# A nanobody at the surface of molybdopterin synthase

A phenylalanine on a beta strand was the landmark of this site on the molybdopterin synthase catalytic subunit from Oceanococcus atlanticus. Around it lay a neighbouring strand, a histidine in a loop and parts of two helices. A script edited a nanobody against this surface, building each variant from the best design so far, called the parent. All structures and binding outcomes here were computed, with predicted interfaces scored in place of measurements.

Target sequence: MEADMHLTHNAIALEPLLASTSNACGASLLFTGTVREHNEGRPVNGMRYTAHEPLAEKALAEICREAEQQFAVATCHIVHRLGELRLGDISVAIVVHSAHRAAAYEASRFAIEALKARVPIFKQEFYTDGDARYLDGQTLDAAL

Starting nanobody: EVQLVESGGGLVQAGGSLRLSCVASGIGADLVAVAWYRQPPGNERDWVATIFRGLKYYADSVKGRFTVSRDNAKNTLYLQMNSLEPEDTATYYCWDVRKQIWGQGTLVTVSS

The predicted pose of the binder on its target:
């Protein structure tokens, strides 16, 4: 049980994130990102996330701290999954616990936008034409 | 078929300096997510230094002694290593995080 870990190669456990609240909090907000099918003439089979892990851990921790301080929420925590993910797998989870709901929405939006703008986590999509592994057509997301 | 090629390694006495270079070449080559790592003899590869989004980051063990920089026109990442210590002896690699590509490495040996 490592509550301050921000990167994992395992499936993200949502129950501990939601249970981390306290009696001082009247609101909890959970955002999840999932791997979805991309049907643009070619089926997307899955996704791989890679990261500069030392920097990504540090950046995610900083974003969480900033969200807690700027929006006065009790908890903002981010966990991002790395490695190969299948359709429907959760790639990222953000939990916010706060006294009231307005701050939770603001903190959650700040966290996901800061993550996409600052954190060196990279996405590769897999396209399949009969092979269930690393197929051609990999395209790295060039927007960092 | 992006390639990363390191150079500049060699034998140096403790307290000395070396500058390493990492040239990225091939279709789609860039330095967006390229970092310096090192592998001491018989050990795992350890992160050393990175430039990401204009900011420079260092492992604690090299902070203050090493400086990472880049020249985008030459598609080259540099590592200036000062005040070298015997524990800095390692093969130094560039690693592209997005493309999962390692360079061949350049050996740095620091003698006491």
């Amino acid at each position: 049980m490592e509550a301050d870990m921000h990167l994992t190669h395992n499936a993200i456990a949502l129950e501990p994130l939601l249970a981390s609240t306290s009696n001082a909090c009247g609101a909890s907000l959970l955002f999840t990102g999932t791997v979805r099918e991309h049907n643009e003439g070619r089926p997307v089979n899955g996704m791989r996330y890679t990261a500069h892990e030392p920097l990504a851990e540090k950046a995610l921790a900083e974003i969480c701290r900033e969200a807690e301080q700027q929006f006065a929420v009790a908890t903002c925590h981010i966990v991002h999954r790395l490695g190969e993910l299948r359709l429907g797998d959760i790639s990222v989870a953000i939990v916010v616990h706060s006294a009231h709901r307005a701050a939770a929405y603001e903190a959650s939006r700040f966290a996901i936008e800061a993550l996409k703008a600052r954190v060196p986590i990279f996405k590769q999509e897999f396209y399949t034409d009969g092979d269930a592994r690393y197929l051609d057509g990999q395209t790295l997301d060039a927007a960092l | 078929e992006v390639q990363l090629v390191e150079s500049g390694g060699g034998l140096v006495q403790a307290g000395g300096s070396l500058r390493l270079s990492c040239v990225a070449s091939g279709i789609g080559a860039d330095l967006v997510a390229v970092a310096w790592y090192r592998q001491p003899p018989g050990n795992e590869r350890d992160w050393v230094a990175t430039i990401f989004r204009g900011l420079k980051y260092y492992a604690d063990s090299v902070k203050g002694r090493f400086t990472v920089s880049r020249d985008n026109a030459k598609n080259t990442l540099y590592l200036q290593m000062n005040s070298l210590e015997p524990e800095d002896t390692a093969t130094y690699y560039c690693w592209d995080v997005r493309k999962q590509i390692w360079g061949q490495g350049t050996l740095v040996t620091v003698s006491s």

Residues are numbered sequentially along each chain, without an antibody numbering scheme.

## CDR2 beside the target's histidine

The first edit was Thr50→Ala in the nanobody's CDR2 loop, where the threonine had hydrogen-bonded to target His52 and rested against both that residue and Leu55. Predicted affinity increased, and the variant became the parent.

Alanine only grazed those two residues, while binder Phe52 gained contact with both and left target Val119. Hydrogen bonds from binder Trp47 to target His52 and from binder Arg53 to the backbone of target Ala117 also disappeared. This patch may have suited nonpolar packing better than a hydroxyl, which must shed water to form its bond.

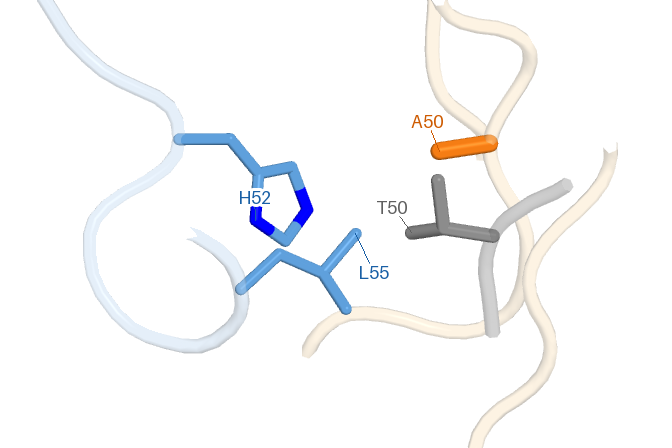
Thr50→Ala beside target His52 and Leu55, with the old side chain in gray, the new one in orange and target residues in blue. Throughout, dashed lines are the polar contacts of just the one model drawn; the text counts only contacts that most of the models share.

## Around the target's phenylalanine and strands

Ala33→Trp in CDR1 came paired with Lys99→Asp in CDR3. The alanine had sat against target Phe122, and the lysine had just brushed target Arg48. By the model, this variant was far less likely to bind, and it was dropped. No reliable complex emerged. Tryptophan may have been too bulky, but its effect could not be separated from the charge reversal.

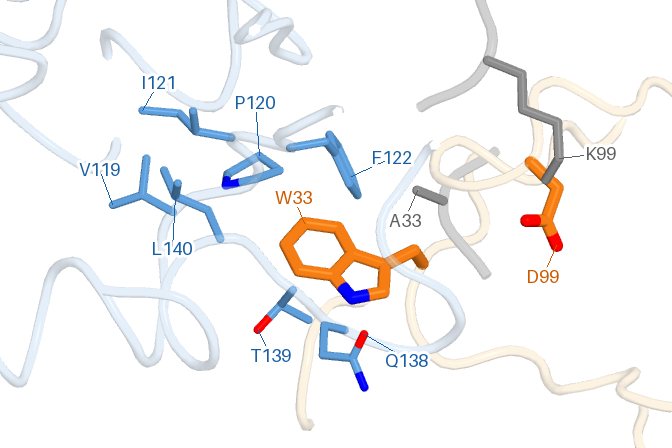
Ala33→Trp and Lys99→Asp, with target residues including Val119, Pro120, Ile121 and Phe122.

Another variant combined Asp30→Glu in CDR1 with Arg98→Lys in CDR3. The aspartate had made no lasting target contact, whereas the arginine had leaned on target Phe122. Predicted affinity decreased sharply, so the parent stayed. Although both edits preserved charge, the nanobody could no longer be placed with confidence, and neither edit could be singled out as the cause.

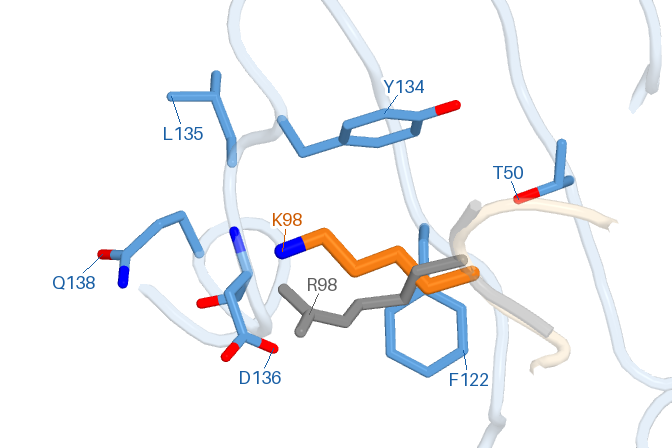
Arg98→Lys, with target residues including Thr50, Phe122 and Tyr134.

Arg53→Lys in CDR2 and Val97→Ile in CDR3 were tried together. In the parent, the arginine had hydrogen-bonded to the backbone of target Val119. The valine had touched target Ala51, His52 and Phe122, and its backbone had bonded to target Thr50. The pair was superior by the score, and both edits were carried forward.

Lys53 bonded to the backbones of target Lys116 and Val119 and lay against Arg118. Ile97 kept the valine's packing partners, while the backbone bond to target Thr50 now came from binder Arg98. A lysine's amino group suits the free carbonyls at a helix end, and isoleucine offers more nonpolar surface than valine. Either or both could have helped.

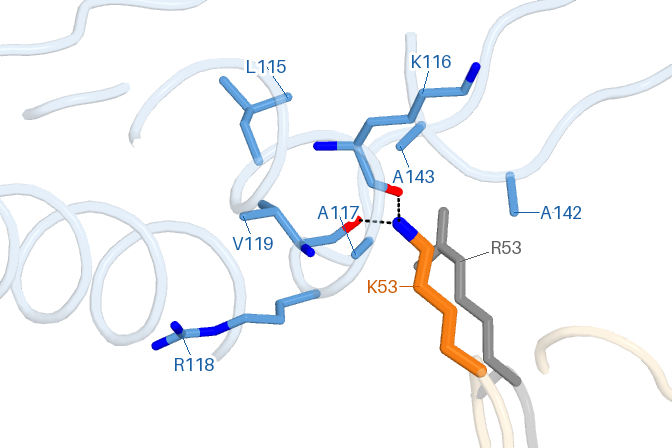
Arg53→Lys, with the target stretch from Leu115 to Val119.

Gln100→Tyr changed a CDR3 residue that had rested on target Thr50. This variant was less likely to bind, by the model, and was set aside. Tyrosine touched the same threonine and found no new partner for its ring, so the contacts did not explain the decline.

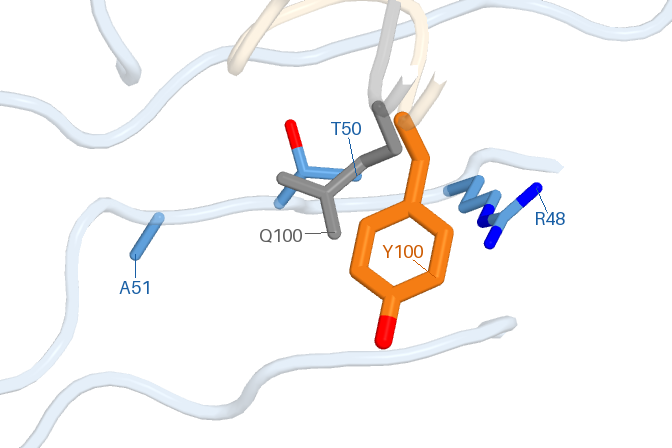
Gln100→Tyr, with target Arg48, Thr50 and Ala51.

Ala33→Val revisited the CDR1 alanine that lay against target Phe122, this time as a single edit. The result was far inferior by the score, and alanine stayed. The prediction gave no dependable binding arrangement. Together with the tryptophan variant, this suggested that the space beside the target's ring had room for little more than a methyl group.

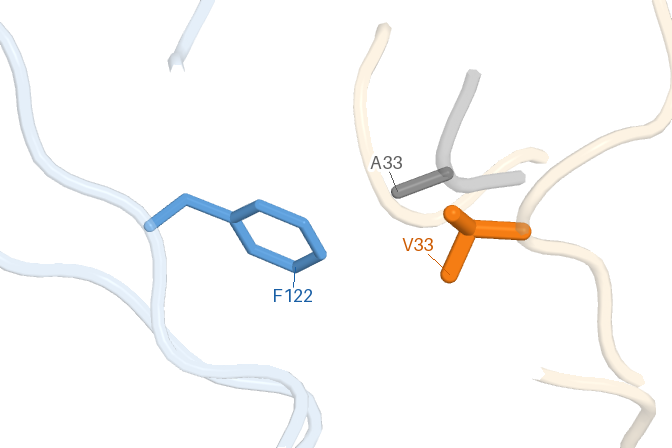
Ala33→Val beside target Phe122.

Arg98→Leu replaced the CDR3 arginine, which had contacted target Phe122 and bonded through its backbone to target Thr50. A large decrease in predicted affinity followed, and the edit was discarded. With no trustworthy complex to inspect, the cause remained unclear. Being hydrophobic was evidently not enough for a side chain here, even next to an aromatic ring.

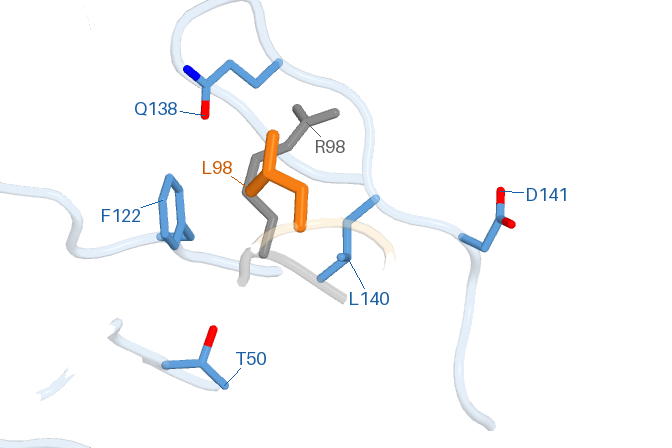
Arg98→Leu, with target residues including Thr50, Phe122 and Leu140.

Arg98→Asp put a negative charge at the same position, beside target Thr50 and Phe122. The model made this variant much less likely to bind, leaving the parent in place. Again the nanobody had no convincing placement. A short, strongly hydrated carboxylate was plausibly a poor partner for a phenyl ring.

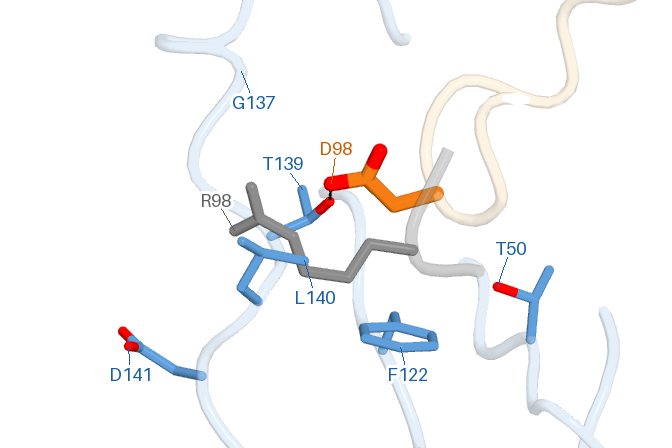
Arg98→Asp, with target residues including Thr50, Phe122 and Asp141.

## Across the three binding loops

Ala50→Leu enlarged the CDR2 residue that had only skimmed target His52 and Leu55. Predicted affinity was about unchanged, and the parent kept its alanine.

Leucine packed against both target residues, and the nanobody shifted. Binder Phe52 traded target Leu55 for Arg118, Val119 and Phe122. Meanwhile, binder Lys53 lost its bond to target Val119, and binder Trp95 lost a contact with target His52. The gains and losses may have cancelled. Since leucine was tolerated, size alone was unlikely to have been the original threonine's drawback.

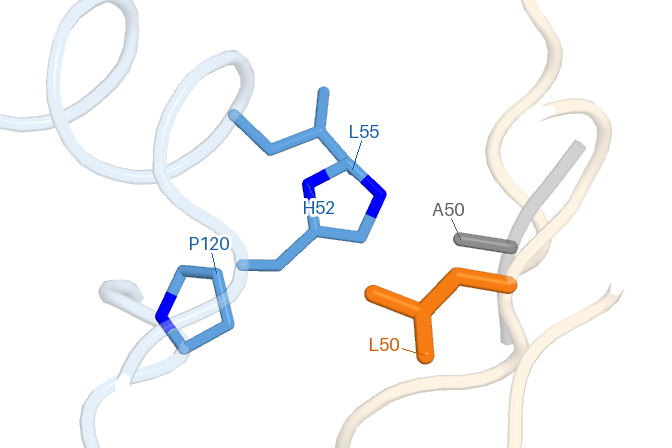
Ala50→Leu, with target His52, Leu55 and Pro120.

Ile27→Ser altered a CDR1 position that had no consistent contact with the target. By the score, variant and parent were roughly level, so the edit was not kept. The nanobody moved, and serine made only glancing contact with target Leu144. This position probably contributed little to the interface.

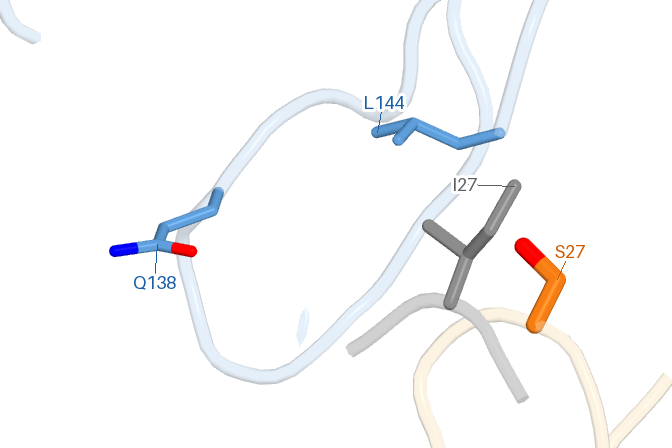
Ile27→Ser, with target Gln138 and Leu144.

Arg98→Ile returned to the CDR3 arginine, with its backbone bond to target Thr50 and its contact with target Phe122. This variant was more likely to bind, by the model, and became the parent.

Isoleucine preserved both interactions and added packing against target Gln124. A positive charge was therefore not required here. Unlike leucine, isoleucine branches at the carbon next to the backbone, which favors an extended conformation and may have suited the adjoining target strands. That could be only part of the explanation, because arginine lacks such a branch and had also supported the complex.

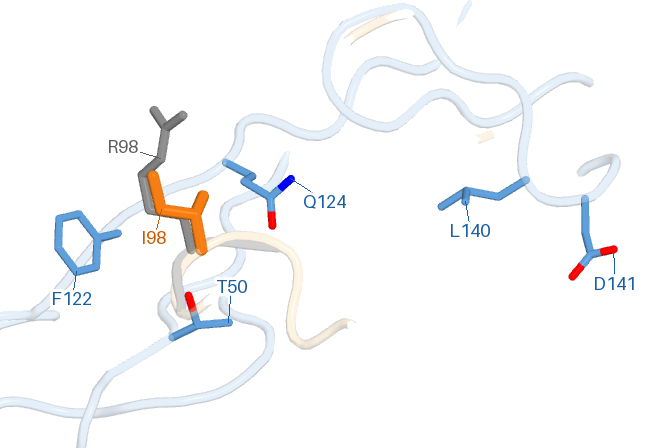
Arg98→Ile, with target residues including Thr50, Phe122 and Gln124.

Phe52→Leu exchanged the CDR2 ring that had spanned target Leu55 and Pro120 for an aliphatic side chain. Predicted affinity decreased, and phenylalanine was retained.

Leucine still reached target Pro120, but touched His52 and Phe122 in place of Leu55. Binder Ile98 picked up target Tyr134. However, binder Lys53 lost its bond to target Lys116 and its contact with Arg118, and binder Trp95 came away from target His52. The broader aromatic ring may have held the loops in a better position for those interactions.

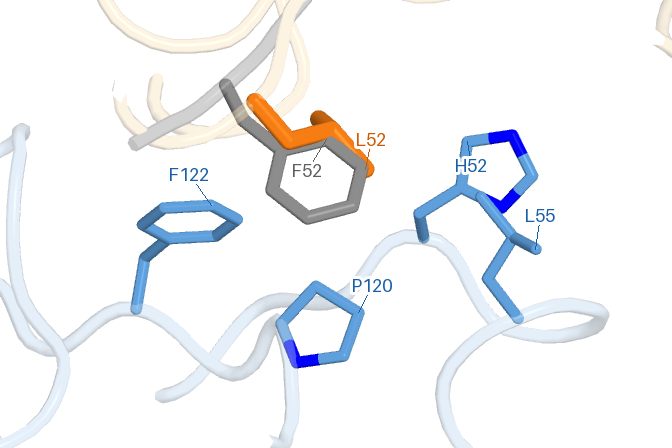
Phe52→Leu, with the old binder laid onto the new pose beside target His52, Leu55, Pro120 and Phe122.

Ile97→Gln changed the CDR3 residue that had nestled among target Ala51, His52 and Phe122 and, in this parent, also made a backbone bond to target Thr50. The variant proved far inferior by the score and was rejected. No credible bound structure was obtained. A flexible, polar amide probably could not replace the compact hydrocarbon that had fitted among those residues.

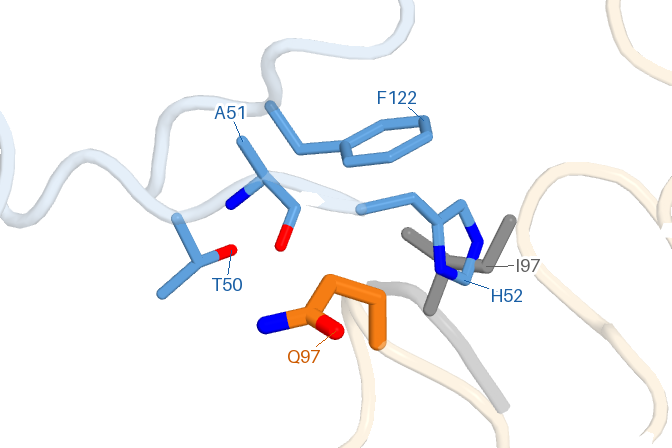
Ile97→Gln, with target Thr50, Ala51, His52 and Phe122.

## The histidine loop and its adjoining helix

Tyr57→Asp replaced a CDR2 tyrosine that had lain against Leu55 on the target's helix. Predicted affinity decreased steeply, and the tyrosine stayed.

Aspartate formed a salt bridge with target Lys58 as the nanobody shifted. Binder Ala50 gained contact with target Leu55, and binder Phe52 with target Arg118 and Val119. Yet binder Trp47 and Phe52 both left that leucine, and binder Lys53 lost its bond to target Lys116. The new charge pair apparently could not compensate for dismantling the aromatic cluster around the leucine.

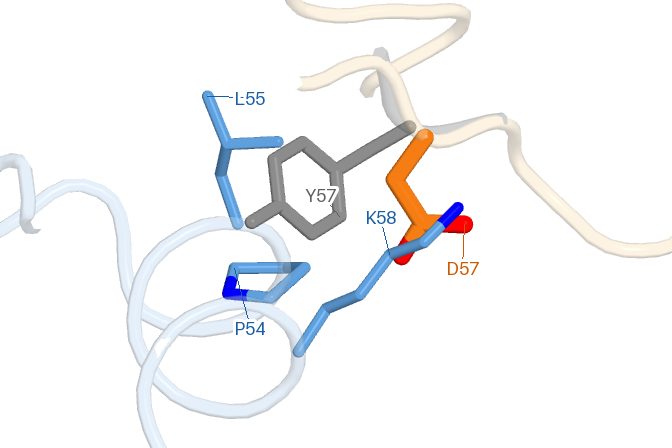
Tyr57→Asp, with the old binder laid onto the new pose beside target Pro54, Leu55 and Lys58.

Ala50→Gly removed the binder methyl group that had lightly touched target His52 and Leu55. By the model, the variant was far less likely to bind, and it went no further.

Glycine kept only a faint contact with target Leu55. Elsewhere, binder Lys53 and Trp95 lost their respective contacts with target Arg118 and His52, and binder Ile97 lost its backbone bond to target Thr50. Glycine may have loosened the backbone or left a cavity, whereas alanine and leucine each supplied nonpolar support.

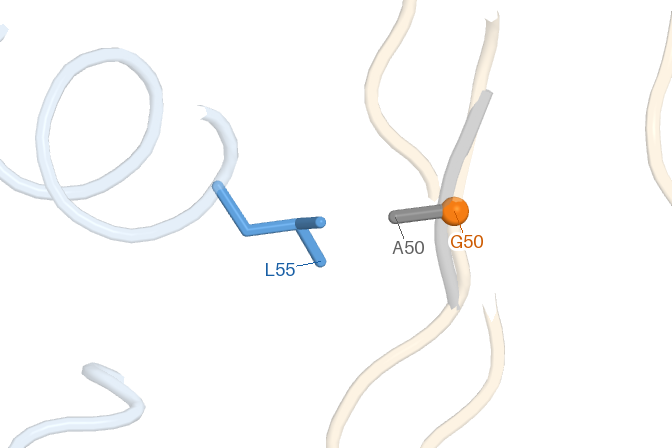
Ala50→Gly, with the old binder laid onto the new pose beside target Leu55.

Trp95→Met swapped out the CDR3 tryptophan that had pressed against target His52. Predicted affinity held roughly steady, and the parent was retained. Methionine made no persistent target contact, and binder Lys53 lost touch with target Arg118. However, binder Tyr37 now met target His52, and binder Gln100 bonded to the backbone of target Ala51. These neighbours seemed to make up for the missing ring.

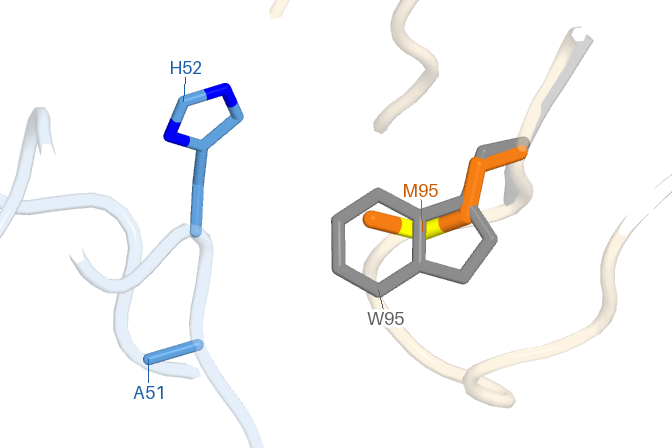
Trp95→Met, with target Ala51 and His52.

Phe52→Leu was then combined with Trp95→Pro. The binder's phenylalanine had contacted target Leu55 and Pro120, and its tryptophan had contacted target His52. The combination was far inferior by the score and was not adopted. Its placement on the target was too uncertain to interpret. The leucine edit had already been unfavorable alone, and proline may have added to the damage by distorting the base of CDR3, though it was never tried separately.

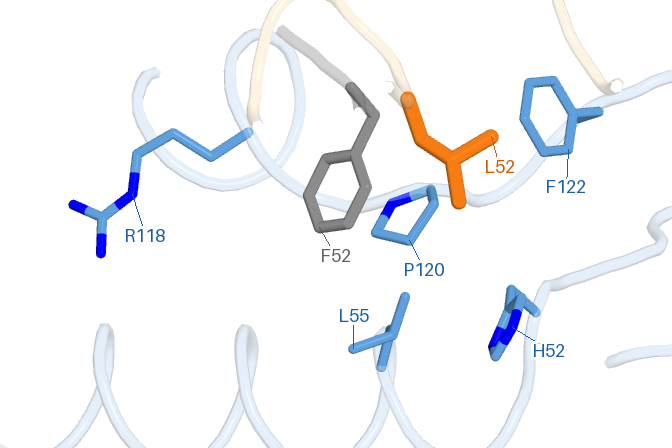
Phe52→Leu, with target His52, Leu55, Arg118, Pro120 and Phe122.

## The whole interface

The best design overall carried Thr50→Ala, Arg53→Lys, Val97→Ile and Arg98→Ile. By the model, it was far more likely to bind than the starting nanobody, and its interface was predicted with confidence.

Final nanobody: EVQLVESGGGLVQAGGSLRLSCVASGIGADLVAVAWYRQPPGNERDWVAAIFKGLKYYADSVKGRFTVSRDNAKNTLYLQMNSLEPEDTATYYCWDIIKQIWGQGTLVTVSS

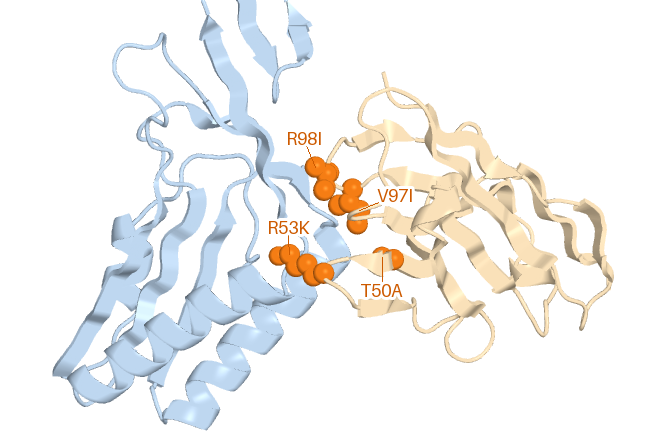
The final complex, with the target in pale blue, the binder in pale orange and the side chains that differ from the start as orange spheres.

The predictions favored closely fitted nonpolar side chains around target Phe122: a small alanine at binder position 33 and isoleucines at 97 and 98, whose backbones also bonded to target Thr50. Around target Leu55, they favored the aromatic cluster of binder Trp47, Phe52 and Tyr57, although Trp47 itself was never edited. Binder position 50 did best with a nonpolar side chain, either alanine or leucine. Binder Lys53 supplied hydrogen bonds to the target backbone at Lys116 and Val119, but its benefit was seen only together with Ile97.

On the binder, the predictions argued against enlarging Ala33, putting glycine at 50, giving up the rings at 52 and 57, or placing glutamine at 97 or tyrosine at 100. Serine at 27 and methionine at 95 were tolerated. Position 98 called for particular care, since aspartate and leucine both sharply decreased predicted affinity while isoleucine increased it. Beside the target's phenylalanine, a side chain's shape appeared to matter as much as its hydrophobicity.